The starting design is a 94-residue minibinder that lays its second helix across the target, a DUF4265 domain-containing protein from Bacteroidales. Structures and outcomes alike are computed, and no effect on binding has been tested by experiment.

Target sequence: MKKGKHIKVLFHLEQDEDGYPPFSIEGLWCKKKGNDTYIVDNVPFYTYGISLGDEIRITKENGEYHFQSIVQPSGNSTLRVHFNDERMQIVRTKLLDMGCEVEISNLPSFISINVPPKVSLNGVEEFLTNMEKEYEGLGYEHGVIRH

Starting binder sequence: DPAALFLAAMSSDPESRGKSFLSDLAHPDSEEDKTLLQFYIFYVFLFRRKKRENGGSAKGFTKDNVFKHFSPEEVAVIRKRLPPEVLDYLFSFQ

Co-folded model of the target and the binder:
Amino acid sequence: MKKGKHIKVLFHLEQDEDGYPPFSIEGLWCKKKGNDTYIVDNVPFYTYGISLGDEIRITKENGEYHFQSIVQPSGNSTLRVHFNDERMQIVRTKLLDMGCEVEISNLPSFISINVPPKVSLNGVEEFLTNMEKEYEGLGYEHGVIRH
Amino acid sequence: DPAALFLAAMSSDPESRGKSFLSDLAHPDSEEDKTLLQFYIFYVFLFRRKKRENGGSAKGFTKDNVFKHFSPEEVAVIRKRLPPEVLDYLFSFQ
Repeated sequence: MKKGKHIKVLFHLEQDEDGYPPFSIEGLWCKKKGNDTYIVDNVPFYTYGISLGDEIRITKENGEYHFQSIVQPSGNSTLRVHFNDERMQIVRTKLLDMGCEVEISNLPSFISINVPPKVSLNGVEEFLTNMEKEYEGLGYEHGVIRH
Repeated sequence: DPAALFLAAMSSDPESRGKSFLSDLAHPDSEEDKTLLQFYIFYVFLFRRKKRENGGSAKGFTKDNVFKHFSPEEVAVIRKRLPPEVLDYLFSFQ
């Protein structure tokens, strides 16, 4: 648990027709911005429609903090890659070189990617599509498009 | 419902899976649970990729398309933890 101004905010996950994501909640670290607003300080792995840097409002329930609404969306987009292969390191390195931020989940095969507004989303998408063509076992998805 | 069967396989207590919001942070407790979670995410991403490439159809999506990306030990865990009918269903789509 982070100390000081960080709190963990719980985001409810709706499962789609494939049962994905296989969880009902994702906790994201957020830092205080204003009186009752916080900034998302994680790159989400499962939550859709939220990106790093979003300013959000929360509710408090039974000692827990819950996502309520977006106050101000950031300009960041979110992507995710699954690739059960050691060559994932190549993919991560290239994404970092392009100016993205990358978080590795508790599964080495699964990463979340923040694409800052100054980085070309089309360029990142082209790269990942090419990696899907090169690597049979690689897949990617969008978490949110802000570009 | 393959989603419900997957979730049951990921928990030793199926009743708690649908009720605990703090345990829903995708924290597998064992290497076997990690293997199942990796398989599920991998299946979904590859299944969706197959549909995207085939105009919305998953026809021809096989167990080998997924299992070849796992070690024999990992495949043994997946086959042990998932009922055979769940595995057959996951790869039966047109």

On that helix, the binder's Ile41 and Phe45 rest against a patch that includes the target's Tyr20, His82 and Phe110, while Leu37 lies against the target's Phe23 and Leu107. Farther along, the binder's Arg48, Arg49 and Arg52 meet acidic side chains and backbone groups. The first and third helices and a loop add contacts around the edges. Each mutant is built on the current lead, the best design up to that point, and compared with it.

How does histidine in place of the binder's Phe42 rate: is it predicted to help, hurt or be neutral?

It helps. Both rings sit against the target's His82 and Gly137, but histidine also forms a hydrogen bond with His82. A plausible reading is that this partly polar spot is a poor match for a large, oily side chain. The mutant becomes the current lead.

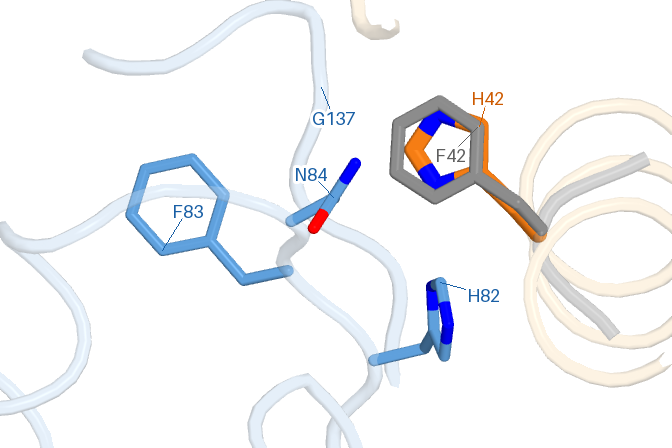
Histidine in place of Phe42 near the target's His82 and Gly137, with the old side chain in gray, the new one in orange and target residues in blue. Dashes in these pictures mark polar contacts in a single prediction; the text follows the consensus of the predictions, so the two can differ.

In the model, do phenylalanine in place of Leu37 and asparagine in place of Arg49 tighten or loosen the complex?

They loosen it, and neither is kept. Phenylalanine meets the same target residues as leucine, Phe23 and Leu107. Arg49, however, hydrogen-bonds to the target backbone at Glu132, Tyr135, Glu136 and Leu138, and the shorter asparagine finds no lasting partner. The binder's Ile41 also loses much of its packing. The missing arginine bonds are a likely cost, though either mutation could contribute.

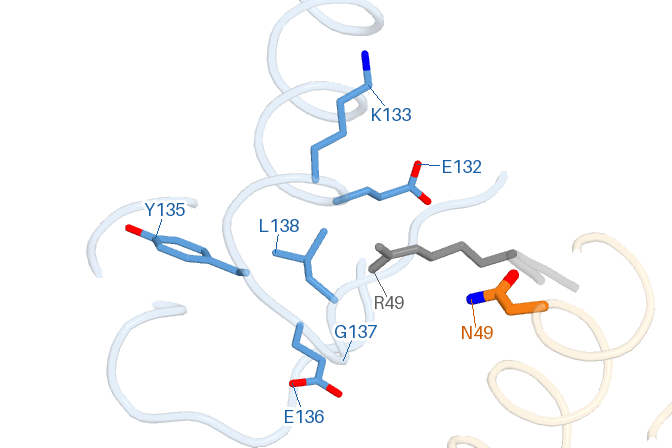
Asparagine in place of Arg49, with the target's Glu132, Tyr135, Glu136 and Leu138.

Is predicted binding lower or higher with tyrosine in place of His27?

Neither; it is essentially the same. Histidine at this loop position has no consistent contact with the target, and tyrosine only grazes the target's Asn106. A bigger ring seems to offer little with so little surface in reach. His27 stays.

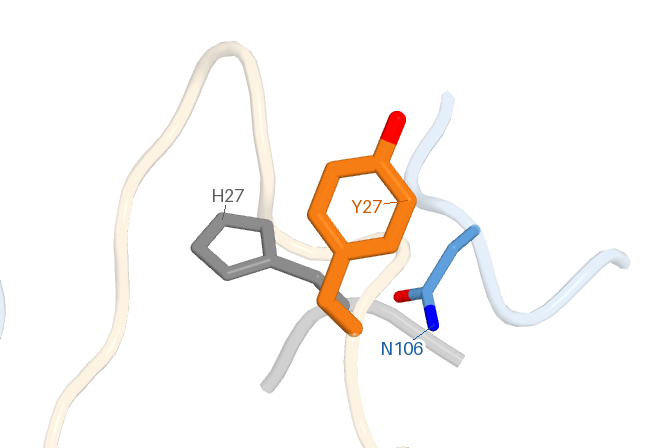
Tyrosine in place of His27 near the target's Asn106, with the old binder laid onto the new pose.

What do tyrosine in place of Ala26 and histidine in place of Arg48 do to modelled binding?

They weaken it greatly, and both are dropped. Ala26 nestles against the target's Phe23, whereas tyrosine only brushes Phe23 and Asn106. Arg48 forms salt bridges with the target's Asp16, Asp18 and Glu141 and leans on Tyr20; histidine manages just a hydrogen bond to Asp18. Being shorter and mostly uncharged, it is probably a poor partner for this acidic cluster, though the tyrosine may share the blame.

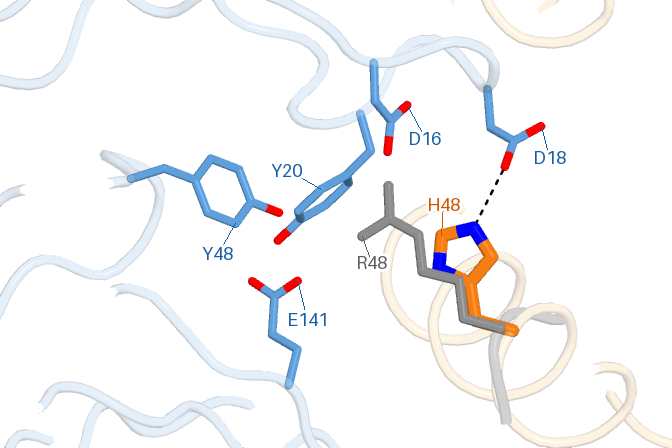
Histidine in place of Arg48, with the target's Asp16, Asp18, Tyr20 and Glu141.

Is the mutant with tyrosine in place of Arg52 and leucine in place of Phe70 predicted to be a poorer binder than the current lead?

Yes, a far poorer one, and it is set aside. In the lead, Arg52 pairs with the target's Glu132, while Phe70 skims the target's Asn84. Tyrosine cannot supply the positive charge, which may matter, but the model cannot place this mutant reliably, so its contacts give no explanation.

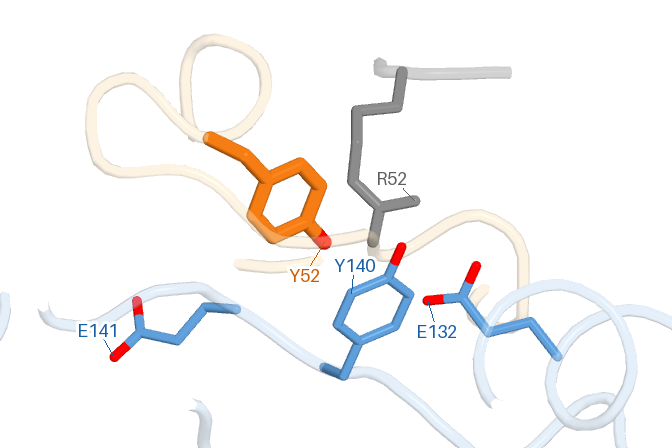
Tyrosine in place of Arg52 near the target's Glu132, with the mutant laid onto the earlier pose.

Imagine a binder that differs from the current lead only by tyrosine in place of both Arg49 and Glu74. How would its predicted affinity compare?

It would be much lower, so the lead stands. No dependable binding arrangement emerges. Glu74 hardly reaches the target's Asn84 in the lead, which makes Arg49 the stronger suspect: arginine can donate hydrogen bonds to several backbone oxygens at once, as a lone tyrosine hydroxyl cannot.

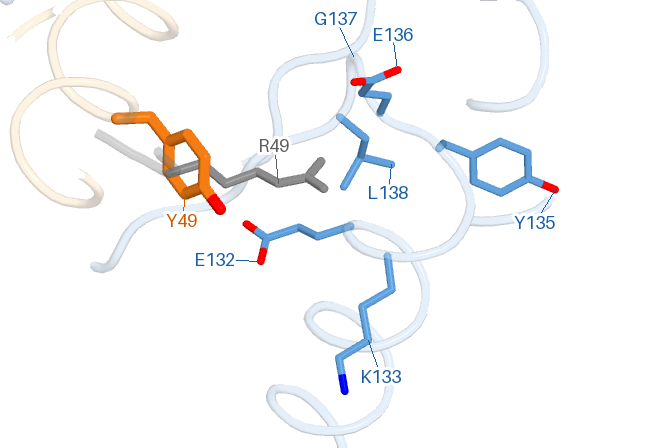
Tyrosine in place of Arg49, with the target's Glu132, Tyr135, Glu136 and Leu138.

Are arginine in place of Lys34 and phenylalanine in place of Tyr40 predicted to help, hurt or be neutral?

They hurt badly and are not kept. In the lead, Lys34 lies against the target's Leu107, and Tyr40 rests on the target's Gly19 and Pro22 while hydrogen-bonding to the backbone of Asp18 and Gly19. Phenylalanine lacks the hydroxyl for those bonds, but with two mutations and an uncertain pose, the cause remains open.

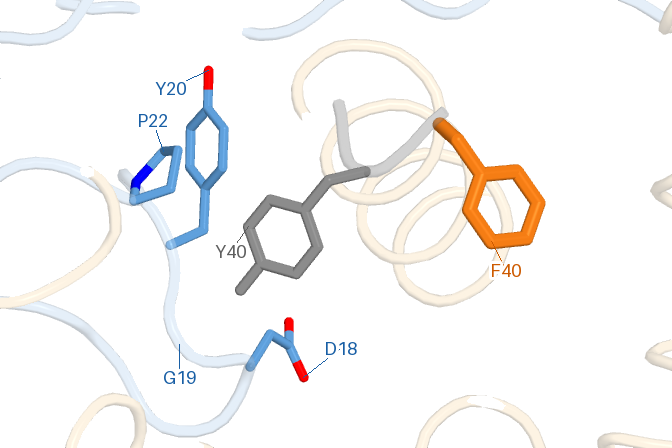
Phenylalanine in place of Tyr40 near the target's Asp18, Gly19 and Pro22, with the mutant laid onto the earlier pose.

Does valine in place of Ile41 tighten or loosen the modelled complex?

Neither; it is about unchanged, and Ile41 stays. Valine loses touch with the target's Tyr46 but still meets Tyr20, His82 and Phe110. It is one carbon smaller than isoleucine and likewise branches next to the backbone, which apparently suffices for this aromatic patch.

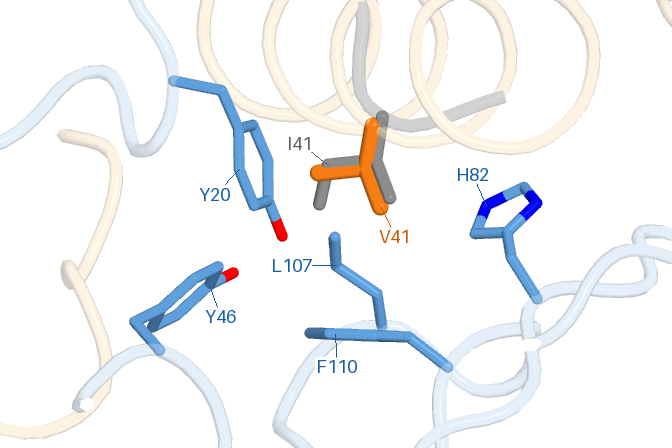
Valine in place of Ile41, with the target's Tyr20, Tyr46, His82 and Phe110.

Is computed binding lower or higher with serine in place of both Asp1 and Gln38?

Higher. Gln38 lies against the target's Leu107 and makes a backbone hydrogen bond with the target's His82. Ser38 gives up the Leu107 contact, keeps the backbone bond and adds side-chain hydrogen bonds to His82 and Ser109, suggesting that a short hydroxyl group fits well here. Asp1 has no regular partner, and Ser1 only just reaches the target's Glu17, though removing a negative charge near that acidic loop could also help. Elsewhere, the binder's Phe70 and Glu74 engage the target's Asn84, and His42 loses its hydrogen bond to His82. Both serines join the current lead.

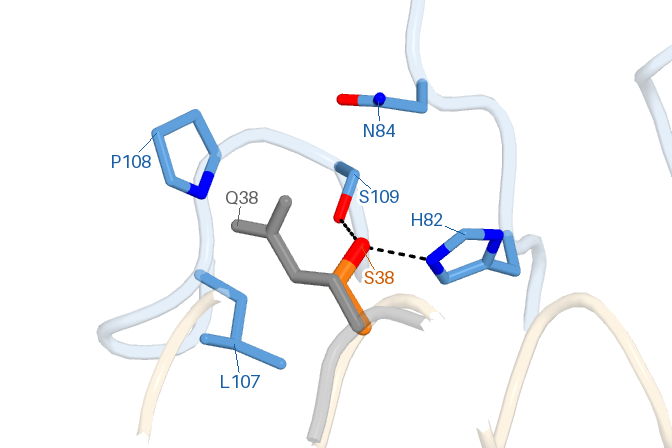
Serine in place of Gln38, with the target's His82, Leu107 and Ser109.

What does leucine in place of both Phe45 and Phe70 do to predicted binding?

It weakens binding severely, and the mutant is discarded. Phe45 spreads across the target's Tyr20, Arg80, His82, Phe110, Gly139, Tyr140 and Glu141. Leucine keeps only His82, Gly139 and Glu141, and probably leaves this broad pocket underfilled. Leu70 also draws back from the target's Asn84, and the binder's Ser38 loses its bond to Ser109, so the loss cannot be pinned on position 45 alone.

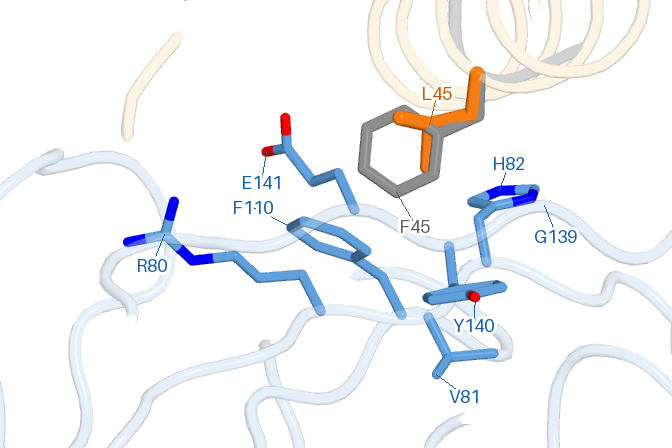
Leucine in place of Phe45, with the target's Arg80, His82, Phe110, Gly139 and Glu141.

Does the model make the mutant with threonine in place of Phe70 a poorer binder than the current lead?

No, a roughly equivalent one, and Phe70 is retained. Threonine makes only glancing contact with the target's Asn84, and the binder's His69 loses its backbone bond there, while Lys51 gains a salt bridge with the target's Asp18. The ring at 70 thus looks dispensable, which shifts suspicion for the two Leu70 mutants toward positions 45 and 52, although leucine itself is never tried alone.

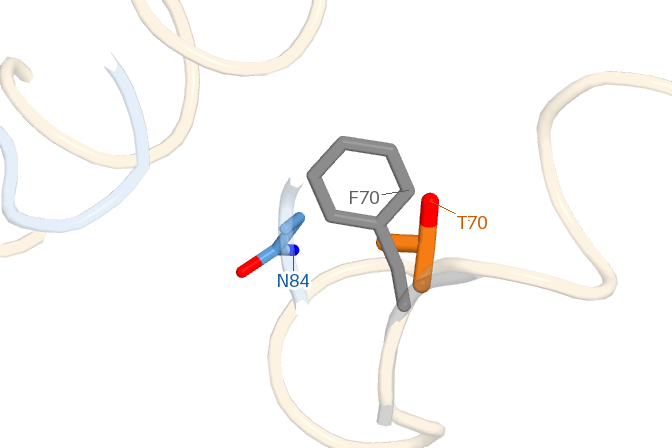
Threonine in place of Phe70, beside the target's Asn84.

Suppose the current lead carries tryptophan in place of Lys34 and leucine in place of Ile41. How would its expected affinity compare?

It would be far lower, and neither mutation goes forward. The model finds no convincing fit. Tryptophan puts a bulky ring where lysine meets the target's Leu107, and leucine branches differently from the isoleucine lying against Tyr46, His82 and Phe110. Either might disturb the packing, and the two cannot be separated.

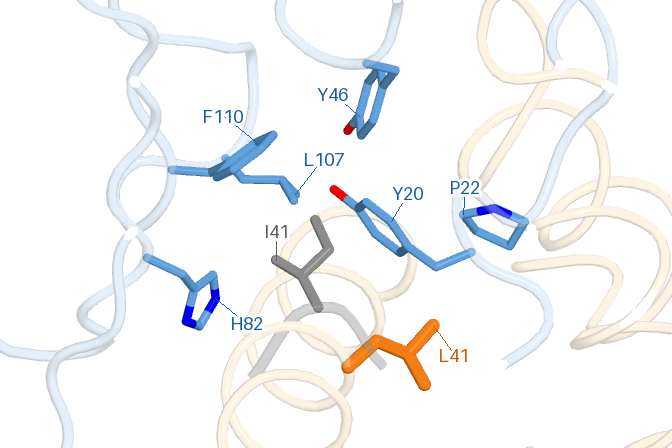
Leucine in place of Ile41 near the target's Tyr46, His82 and Phe110, with the mutant laid onto the earlier pose.

How do alanine in place of Leu22 and methionine in place of Tyr40 rate in the prediction: helpful, harmful or neutral?

Neutral, so the lead is unchanged. The binder's Leu22 covers the target's Pro22, Phe23 and Ser24, while alanine scarcely reaches the last two. Methionine keeps Tyr40's contact with Pro22 but gives up Tyr20 and the hydrogen bonds to the backbone of Asp18 and Gly19. Those bonds evidently are not essential in this mutant, and the contacts do not show why so much can be shed at so little cost.

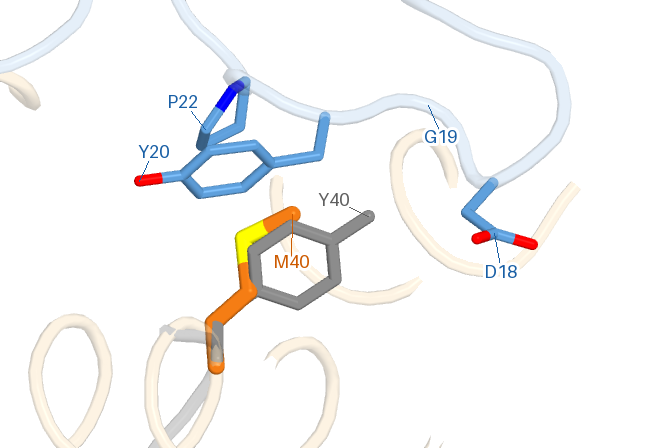
Methionine in place of Tyr40, with the target's Asp18, Gly19, Tyr20 and Pro22.

Do phenylalanine in place of Tyr40 and alanine in place of Glu74 tighten or loosen the computed complex?

They loosen it drastically, leaving no trustworthy pose, and are dropped. Alanine cannot make the hydrogen bond that Glu74 now has with the target's Asn84. Phenylalanine again lacks the hydroxyl that meets the target's Asp18 and Gly19, but so does the tolerated methionine. Perhaps a rigid ring without its polar tip sits badly where a flexible chain can adapt, or perhaps the accompanying mutation is responsible each time.

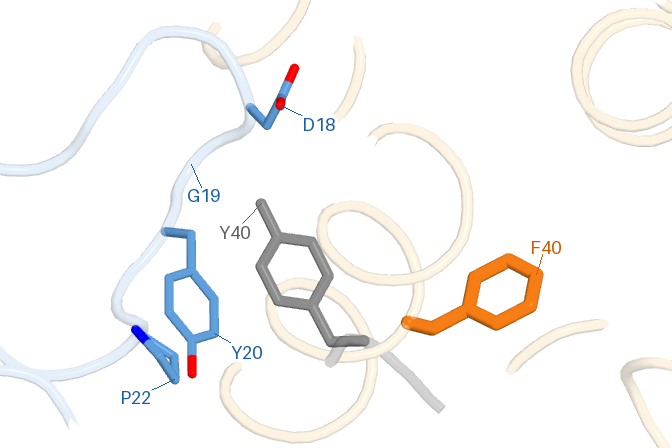
Phenylalanine in place of Tyr40, with the target's Asp18, Gly19, Tyr20 and Pro22.

Is predicted binding lower or higher with arginine in place of Ala3 and glutamate in place of Phe45?

Much lower, and the lead stays as it is. The model cannot settle on how this mutant binds. Arginine adds bulk where Ala3 sits against the target's Gly19. Glutamate takes the ring out of the pocket by the target's Tyr20 and Phe110 and would bring a negative charge near Glu141. That seems the likelier problem, in keeping with the Leu45 mutant.

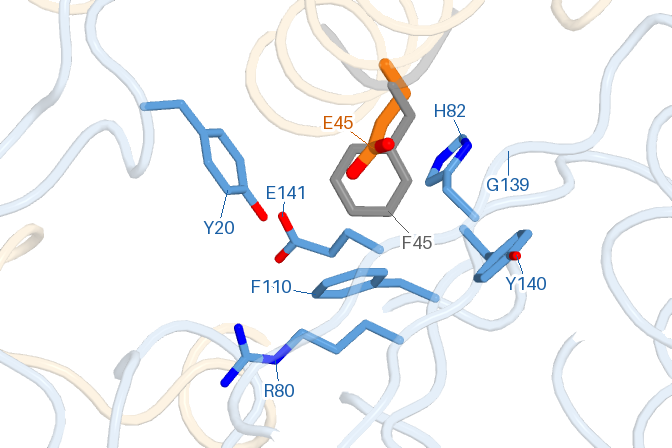
Glutamate in place of Phe45 near the target's Tyr20, Phe110 and Glu141, with the mutant laid onto the earlier pose.

What do phenylalanine in place of Leu37 and isoleucine in place of Phe47 do to binding in the model?

They weaken it, and neither is adopted. Phe37 keeps the target's Phe23 but trades Leu107 for Pro22, and the neighboring Ser38 loses its hydrogen bonds to the target's His82. Isoleucine gives up Phe47's contact with the target's Asp18. Both mutants carrying Phe37 lose contacts nearby on the helix, hinting that the ring unsettles its seating, though each has a second mutation.

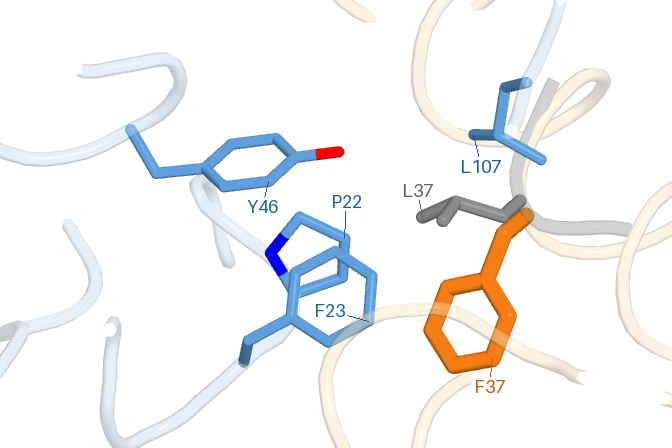
Phenylalanine in place of Leu37, with the target's Pro22, Phe23 and Leu107.

Is the mutant with glutamine in place of Ala26 and alanine in place of His42 expected to be a poorer binder than the current lead?

No, it is a better one. Gln26 lies against the target's Tyr46, where alanine meets Phe23. Ala42 only grazes the target's His82 and leaves Gly137, and the binder's Ala3 gains a contact with Pro22. Position 42 apparently needs no ring, and alanine may help by easing crowding or favoring the helix, but the gain could equally come from glutamine. Both mutations are carried forward.

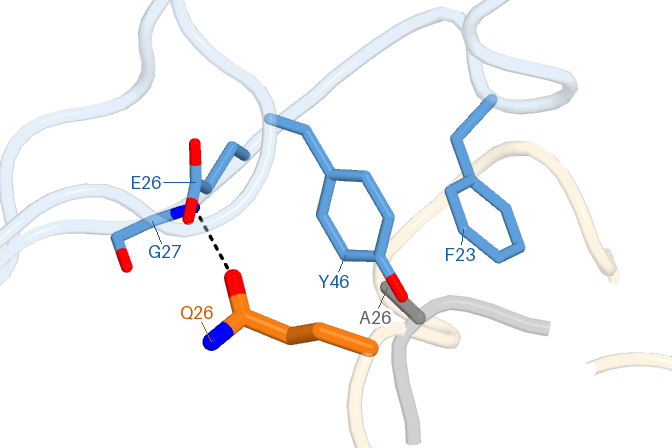
Glutamine in place of Ala26, with the target's Phe23 and Tyr46.

That mutant is the best design overall, with a confidently modelled interface and predicted binding far better than at the start. It differs from the starting binder by Ser1, Gln26, Ser38 and Ala42.

Final binder sequence: SPAALFLAAMSSDPESRGKSFLSDLQHPDSEEDKTLLSFYIAYVFLFRRKKRENGGSAKGFTKDNVFKHFSPEEVAVIRKRLPPEVLDYLFSFQ

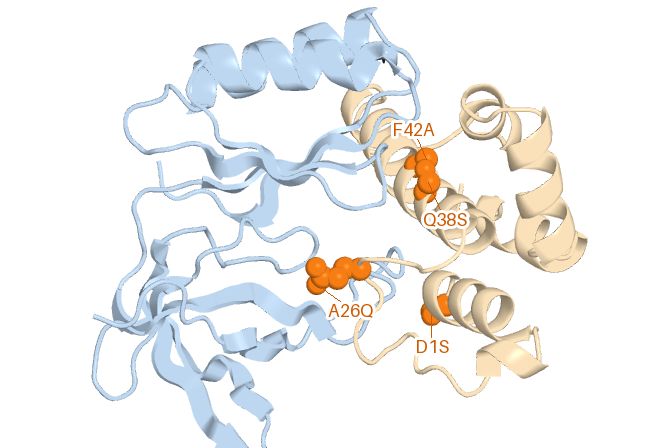
The final complex, with the target in pale blue, the binder in pale orange and the side chains that differ from the start as orange spheres.

The predictions favor a helix anchored by an aromatic ring at binder position 45, filling the pocket around the target's Tyr20, His82 and Phe110, with isoleucine or valine at 41 and leucine at 37. They favor long, positive side chains at its far end: Arg48 for the target's Asp16, Asp18 and Glu141, Arg49 for the backbone from Glu132 to Leu138, and Arg52 for Glu132. Beside the target's His82, they favor small residues, serine at 38 and alanine at 42. Glutamine suits 26, tyrosine or methionine serves at 40, and positions 22, 27 and 70 show some latitude.

They disfavor a smaller or acidic residue at 45, replacing those arginines, phenylalanine at 37 or 40, and possibly extra bulk at 34. These warnings all come from paired mutations, so each is an inference about which change matters.